Binder design against a Ferrimicrobium acidiphilum transposase

The target is the transposase IS204/IS1001/IS1096/IS1165 DDE domain-containing protein of Ferrimicrobium acidiphilum, or possibly one domain of it.

Target sequence: MADPFHLIKIANTRLDETRRRVQQNILGHRGRGGDPLYRIRRLLNMAKEKLTEGANDKLTRFLEAGDPDNEVATSWRAKESLRELYTYRDPDLARDHLDALISDFTDNQRPPEVQLLGRTLKSWHDEIPAQ

Starting minibinder sequence: DDFTEDLDEEEREEFISIASNFFGYVDPDEELTDEDVEEFLEATGYNLKQLKLLKRAVKYVKKKYGILKSSARRMIRLINKAIKEKQ

Predicted structure:
Amino acid sequence: MADPFHLIKIANTRLDETRRRVQQNILGHRGRGGDPLYRIRRLLNMAKEKLTEGANDKLTRFLEAGDPDNEVATSWRAKESLRELYTYRDPDLARDHLDALISDFTDNQRPPEVQLLGRTLKSWHDEIPAQ
Amino acid sequence: DDFTEDLDEEEREEFISIASNFFGYVDPDEELTDEDVEEFLEATGYNLKQLKLLKRAVKYVKKKYGILKSSARRMIRLINKAIKEKQ
Repeated sequence: MADPFHLIKIANTRLDETRRRVQQNILGHRGRGGDPLYRIRRLLNMAKEKLTEGANDKLTRFLEAGDPDNEVATSWRAKESLRELYTYRDPDLARDHLDALISDFTDNQRPPEVQLLGRTLKSWHDEIPAQ
Repeated sequence: DDFTEDLDEEEREEFISIASNFFGYVDPDEELTDEDVEEFLEATGYNLKQLKLLKRAVKYVKKKYGILKSSARRMIRLINKAIKEKQ
């Protein structure tokens, strides 16, 4: 894999799909300007540890307002947990983490977009732990 | 890759982190406004060195993945303004 952002792109795509589905289900009508989830759509796709405390507080408040069943929050945590792979310098630890994520994401209680992310990771299993 | 060839390992890791952050923020279908770019800069709090790396990252993401030309132009303009203010 020559693209260092490939996994991040896939995870953010799944997160965006979760957000849009929850927005549609909660609002009943399309409304971009007033929807708390829409207002944080760009921040959701950024790395948590690279955001200021104020930006992270905004994410928390708007998720609480727009995500009553925690589906977007779950998908967001899944993306952040996947990003953790890049912190492992030991390939065996990275593989262990990846295996745990695949198991967790494919759980039938997870949002469908997280389950799809898990199946995608499973299909790429041999290529991801290479640093 | 031209975008990182003069960077040491630590700088390369920082560039990748910054580029990933920007790539997540930008939408290929929706133009970034000045307010959007200002929000990104405030949300990250990047220092002068990081802002210079961010400028490279915008060009890299535009070339490799494609983003709206207006969004890239707006990013570069406001990054340059922020760099000037810190010098």

Every structure and outcome here is a computational prediction, with no laboratory measurement behind it.

1. The binder substitution p.Asn21Asp, in helix 1, is predicted to be neutral. Asn21 rests against target Met46 and hydrogen-bonds to the backbone of target Ala47. Aspartate gives up these contacts and forms a salt bridge with target Lys50, so the gain and loss may roughly cancel. The starting sequence remains the parent, the design on which the next substitution is made.

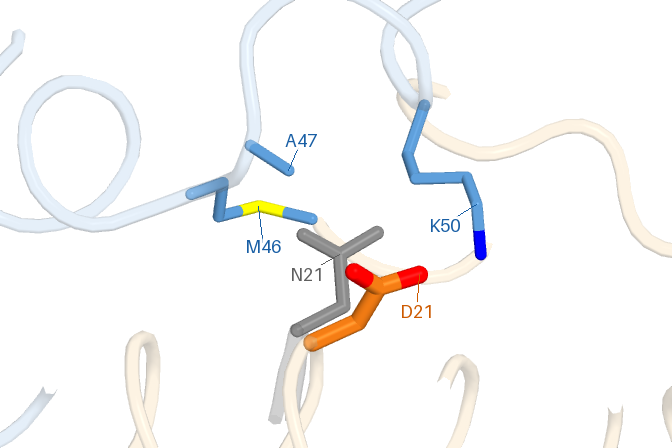
Binder p.Asn21Asp beside target Met46, Ala47 and Lys50, with the old side chain in gray, the new one in orange and target residues in blue. Only one of the repeated predictions is pictured each time, with dashes for its possible hydrogen bonds; the text counts only contacts that most of the models share.

2. With p.Phe23Gln, also in helix 1, predicted affinity is higher. The phenylalanine lies against target Phe5 and Lys9, while glutamine keeps only the Phe5 contact. Losing a contact does not explain an improvement, though a flexible polar side chain may suit the neighborhood of a charged lysine better than a bulky ring. This design becomes the parent.

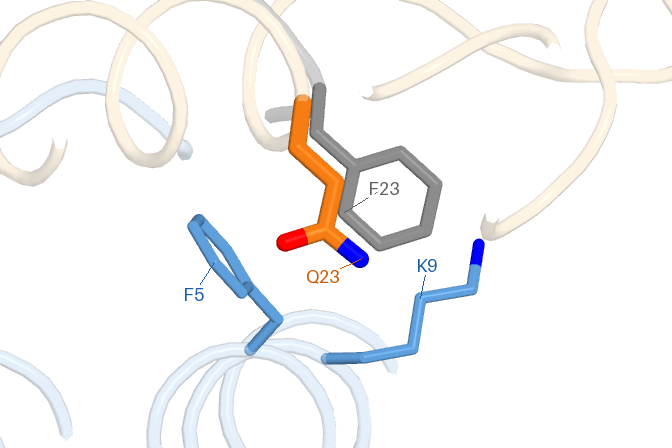
Binder p.Phe23Gln with target Phe5 and Lys9.

3. The substitution p.Asn21Arg brings a large predicted loss. The complex can no longer be modelled reliably, so no new contacts can be read from it. Arginine is much longer than the asparagine that fits against target Met46 and Ala47, and its positive charge may be unwelcome near target Lys50, where aspartate is tolerated. The parent is kept.

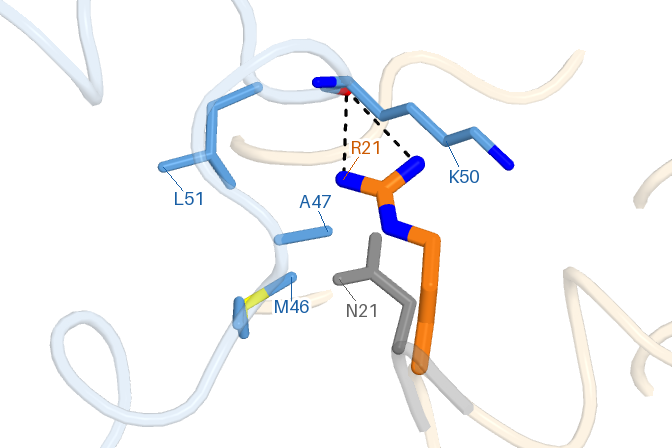
Binder p.Asn21Arg with target Met46, Ala47, Lys50 and Leu51.

4. In helix 1, p.Val26Tyr is predicted to be deleterious. Valine and tyrosine both only graze target Arg42, so the larger ring adds no useful contact. The contacts leave the loss unexplained, and the substitution is dropped.

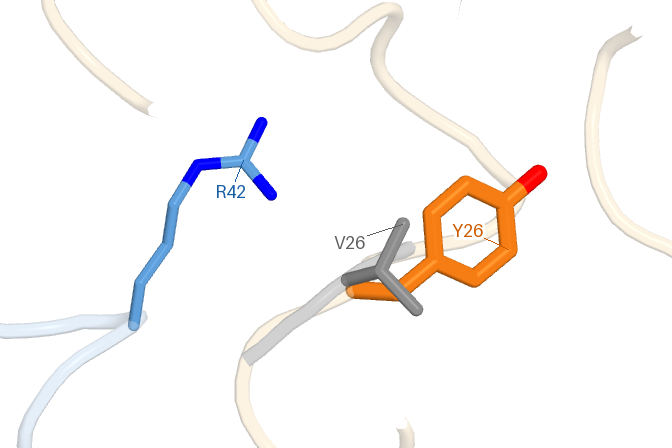
Binder p.Val26Tyr near target Arg42.

5. Predicted affinity is lower for p.Ser17Arg + p.Glu42Ser. Binder Ser17, in helix 1, hardly reaches target Lys50, but arginine lies against it and brings two positive charges together. Binder position 42, in helix 2, only brushes target Thr52 with either side chain. Repulsion is the more obvious suspect, although the pair does not separate the two effects. Neither substitution is kept.

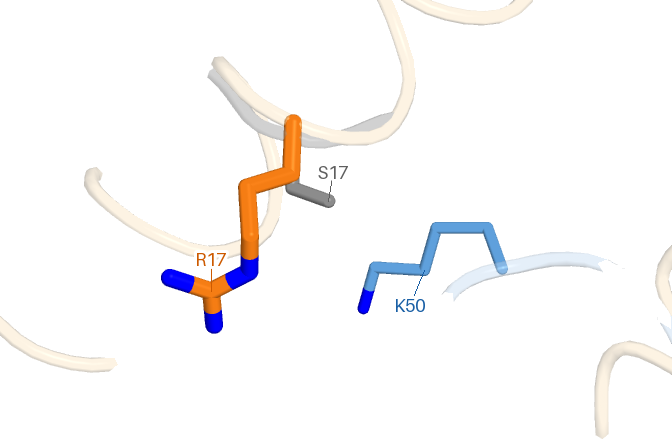
Binder p.Ser17Arg next to target Lys50.

6. The pair p.Glu30Ser + p.Leu32Met is predicted to destabilize the complex greatly. Both positions lie in the binder loop after helix 1, where Glu30 forms salt bridges with target Arg41 and Arg42, and Leu32 leans on that same Arg42. Serine and methionine make only glancing contact with Arg42. The loop probably suffers from losing charge pairing and close packing with nothing to replace them, but the share of each is unknown. The parent stands.

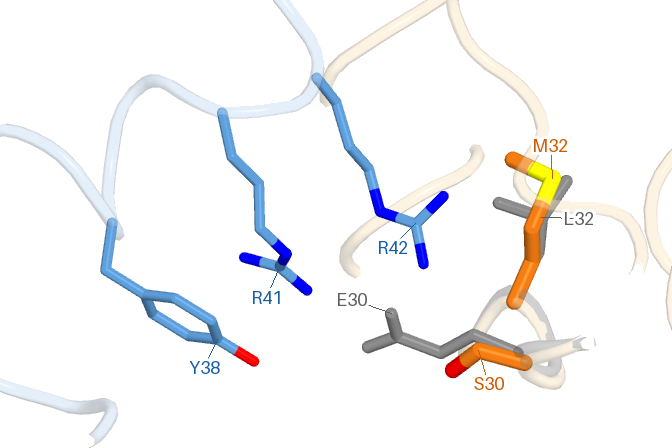
Binder p.Glu30Ser + p.Leu32Met with target Tyr38, Arg41 and Arg42.

7. For p.Ala19Val + p.Asp36Trp, predicted affinity is much lower, and the model finds no dependable binding arrangement. In the parent, Ala19 of helix 1 sits against target Phe5, and Asp36 of helix 2 forms a salt bridge with target Arg42. Valine could crowd the first site, while tryptophan adds bulk and removes the charge at the second. Either could be responsible, and both are discarded.

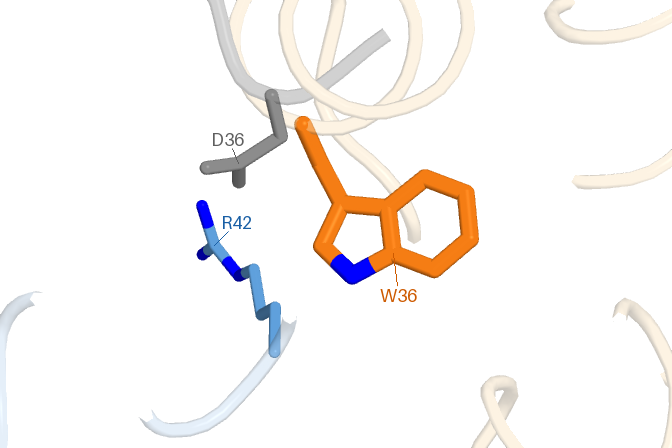
Binder p.Asp36Trp beside target Arg42.

8. A large predicted loss follows p.Tyr25Val in helix 1. Valine retains the tyrosine's backbone hydrogen bond to target Arg42 and still touches target Arg42 and Met46, although binder Glu39 loses contact with target Leu43. These changes only partly explain so large an effect. A short, branched side chain probably fills the space less well than a broad aromatic ring. Tyr25 stays.

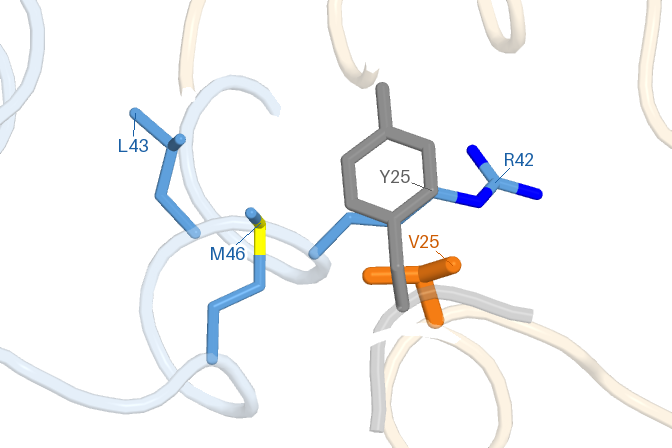
Binder p.Tyr25Val with target Arg42, Leu43 and Met46.

9. Together, p.Asp27His + p.Tyr65Phe are predicted to be beneficial. At the end of helix 1, Asp27 scarcely meets target Arg42, whereas histidine settles against it. In helix 3, phenylalanine keeps the tyrosine's contact with target Phe5 but lacks the hydroxyl that hydrogen-bonds to target Asp3. That bond appears dispensable here, though neither substitution can be credited alone. Both enter the parent.

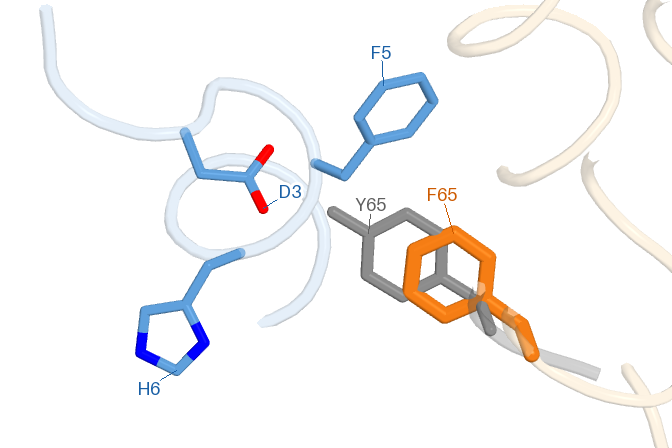
Binder p.Tyr65Phe with target Asp3, Phe5 and His6.

10. The loop substitution p.Glu30Lys is predicted to be strongly deleterious, and it leaves the binder's placement uncertain. Glutamate pairs with target Arg41 and Arg42, whereas lysine would present a positive charge to both. Turning attraction into repulsion is the likely cause. The parent is unchanged.

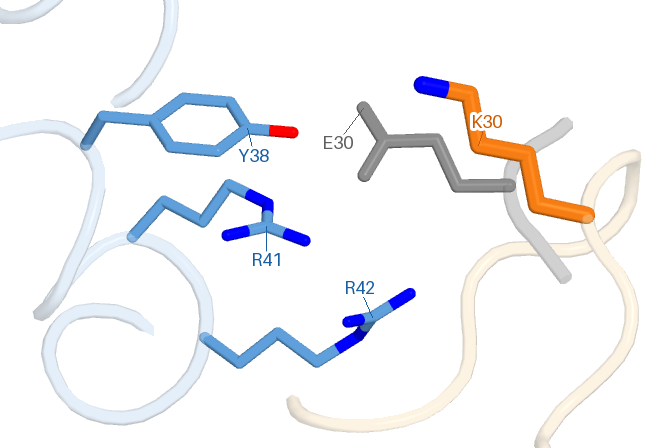
Binder p.Glu30Lys with target Tyr38, Arg41 and Arg42.

11. In helix 1, p.Ser20Met gives a predicted gain. Serine touches only target Phe5, while the longer methionine spreads across target Pro4, Phe5 and Ile8, a nonpolar patch suited to its flexible, hydrophobic side chain. Binder His27 also gains contacts with target Lys9 and Asn12 and a hydrogen bond to target Thr13. The benefit may therefore come from both local packing and a better fit farther along the same target helix. This design is the new parent.

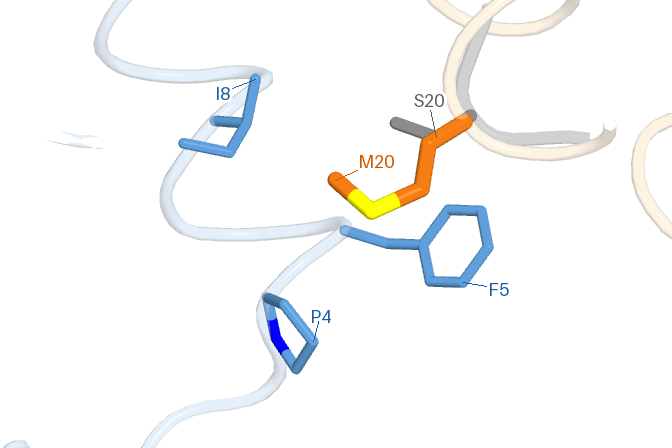
Binder p.Ser20Met with target Pro4, Phe5 and Ile8.

12. Predicted affinity is about unchanged with p.Met20Gln + p.Glu30Asn. Gln20 keeps only Phe5 of the target's nonpolar patch, and Asn30 gives up the glutamate's bonds to target Tyr38, Arg41 and Arg42. Binder Ile16, His27 and Leu32 also lose contacts. However, binder Pro28 now meets target Arg41, and binder Asp29 takes over both the salt bridge to Arg41 and the backbone hydrogen bond to Arg42. This compensation suggests that a neighboring acid can stand in for Glu30. The parent is retained.

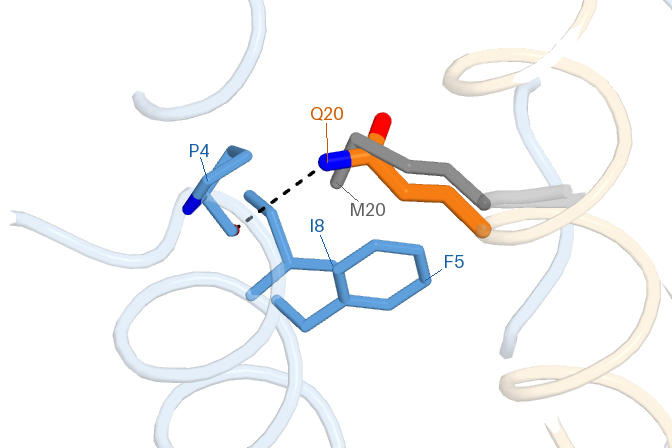
Binder p.Met20Gln with target Pro4, Phe5 and Ile8.

13. The combination p.Asn21Glu + p.Asp36Leu produces a large predicted loss. Glu21 preserves the asparagine's contacts with target Met46 and Ala47, reaches target Lys50 and adds a salt bridge to target Arg83, while binder Ser17 gains a hydrogen bond to Lys50. Leu36 touches target Arg42 but cannot form the aspartate's salt bridge, and binder His27 shifts from target Lys9, Asn12 and Thr13 to Arg42. Since design 7 also replaces Asp36 and fares poorly, the missing acid is a plausible cause, though it is never tested alone. The pair is set aside.

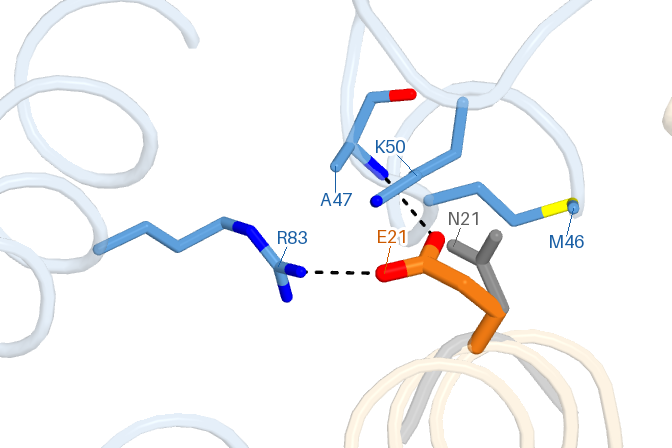
Binder p.Asn21Glu with target Met46, Ala47, Lys50 and Arg83.

14. In helix 2, p.Glu39Ser is predicted to destabilize the complex. Glutamate lies along target Leu43 and forms a salt bridge with target Lys58, whereas serine makes no consistent contact. Binder His27 again leaves target Lys9, Asn12 and Thr13 for Arg42. Position 39 seems to benefit from both the reach and the charge of glutamate, which is kept.

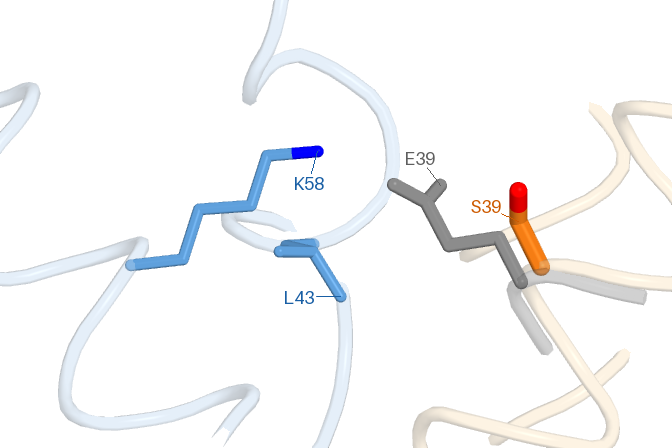
Binder p.Glu39Ser with target Leu43 and Lys58.

15. Predicted affinity is far lower with p.Gln23Lys + p.Phe65Leu. In this parent, Gln23 only skims target Phe5 and Lys9, and lysine has no lasting contact at all. Leu65 still meets target Phe5, but binder His27 loses its hold on target Lys9, Asn12 and Thr13. A positive charge near Lys9 or the loss of an aromatic partner for Phe5 could contribute, and the contacts do not decide between them. Neither substitution is carried forward.

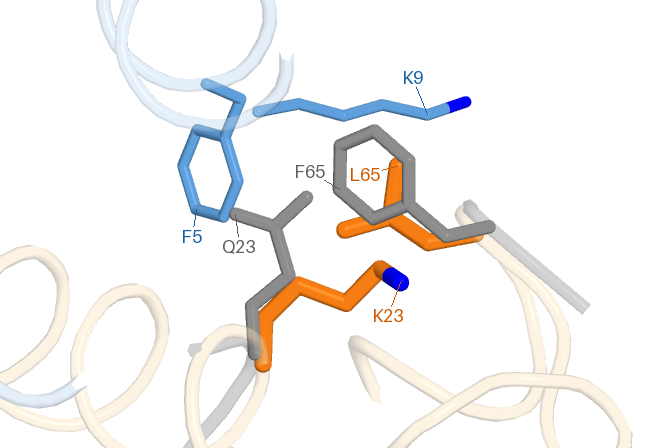
Binder p.Gln23Lys + p.Phe65Leu with target Phe5 and Lys9.

16. The pair p.Met20Tyr + p.His27Asp is predicted to be highly deleterious. Tyr20 touches target Pro4 and Phe5 but misses Ile8. His27 lies against target Lys9, Asn12 and Thr13 and hydrogen-bonds to target Thr13 and Asp16, whereas aspartate only grazes target Arg20 and Arg42. Binder Ile16, Pro28 and Glu30 also lose contacts, although Asp36 moves against target Arg42. A rigid ring at position 20 and a short acid at position 27 may each loosen the fit. The parent is kept.

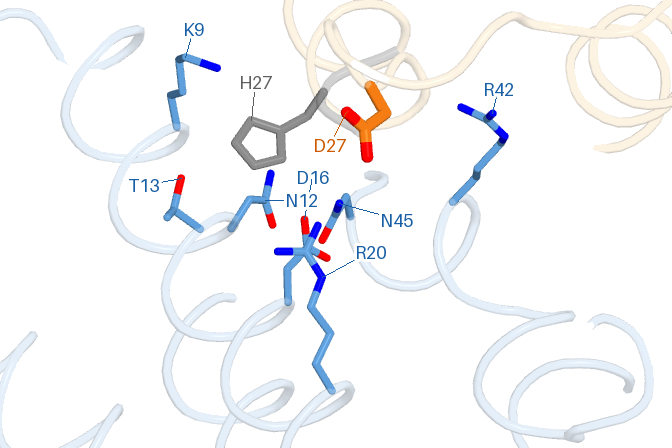
Binder p.His27Asp with target Lys9, Asn12, Thr13, Asp16, Arg20, Arg42 and Asn45.

The best design overall is design 11, which carries p.Ser20Met + p.Phe23Gln + p.Asp27His + p.Tyr65Phe. Its predicted affinity is much higher than that of the starting binder, and its interface is modelled with confidence.

Final sequence: DDFTEDLDEEEREEFISIAMNFQGYVHPDEELTDEDVEEFLEATGYNLKQLKLLKRAVKYVKKKFGILKSSARRMIRLINKAIKEKQ

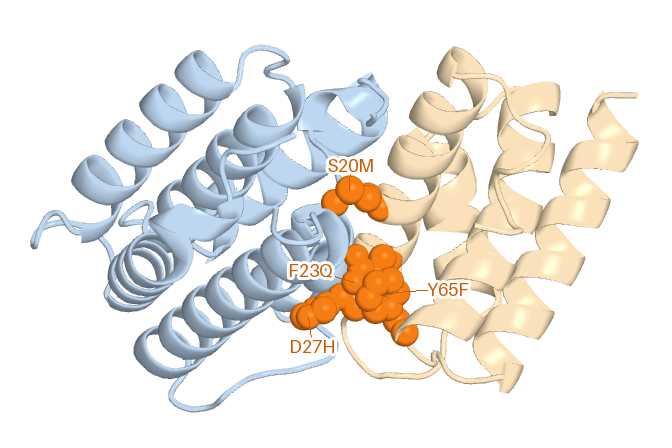
The final complex, with the target in pale blue, the binder in pale orange and side chains that differ from the start as orange spheres.

The predictions favor a binder that surrounds target Phe5 with nonpolar side chains, here Ile16, Ala19, Met20, Tyr60 and Phe65. Methionine at binder position 20 improves on serine and extends the cover to target Pro4 and Ile8, although glutamine is tolerated alongside p.Glu30Asn. Binder position 23 prefers glutamine to phenylalanine, and His27 supplies packing and hydrogen bonds farther along that target helix, though its contribution is never isolated.

Around target Met46, the predictions favor aromatic Tyr25, with binder Phe40 alongside, and a compact asparagine or aspartate at binder position 21. The target's basic residues call for acids: Glu30 or a neighboring aspartate for Arg41, probably Asp36 for Arg42, and Glu39 for Lys58. In the final model, binder Ala43 also bonds through its backbone to target Thr52, and binder Lys64 pairs with target Asp3, but neither is tested.

The clearest things to avoid are a positive charge at binder position 21 or 30, shrinking Tyr25 to valine or Glu39 to serine, and enlarging Val26 to tyrosine. Positive charges at binder positions 17 and 23 and hydrophobic replacements for Asp36 also accompany predicted losses, but only in combination with other substitutions.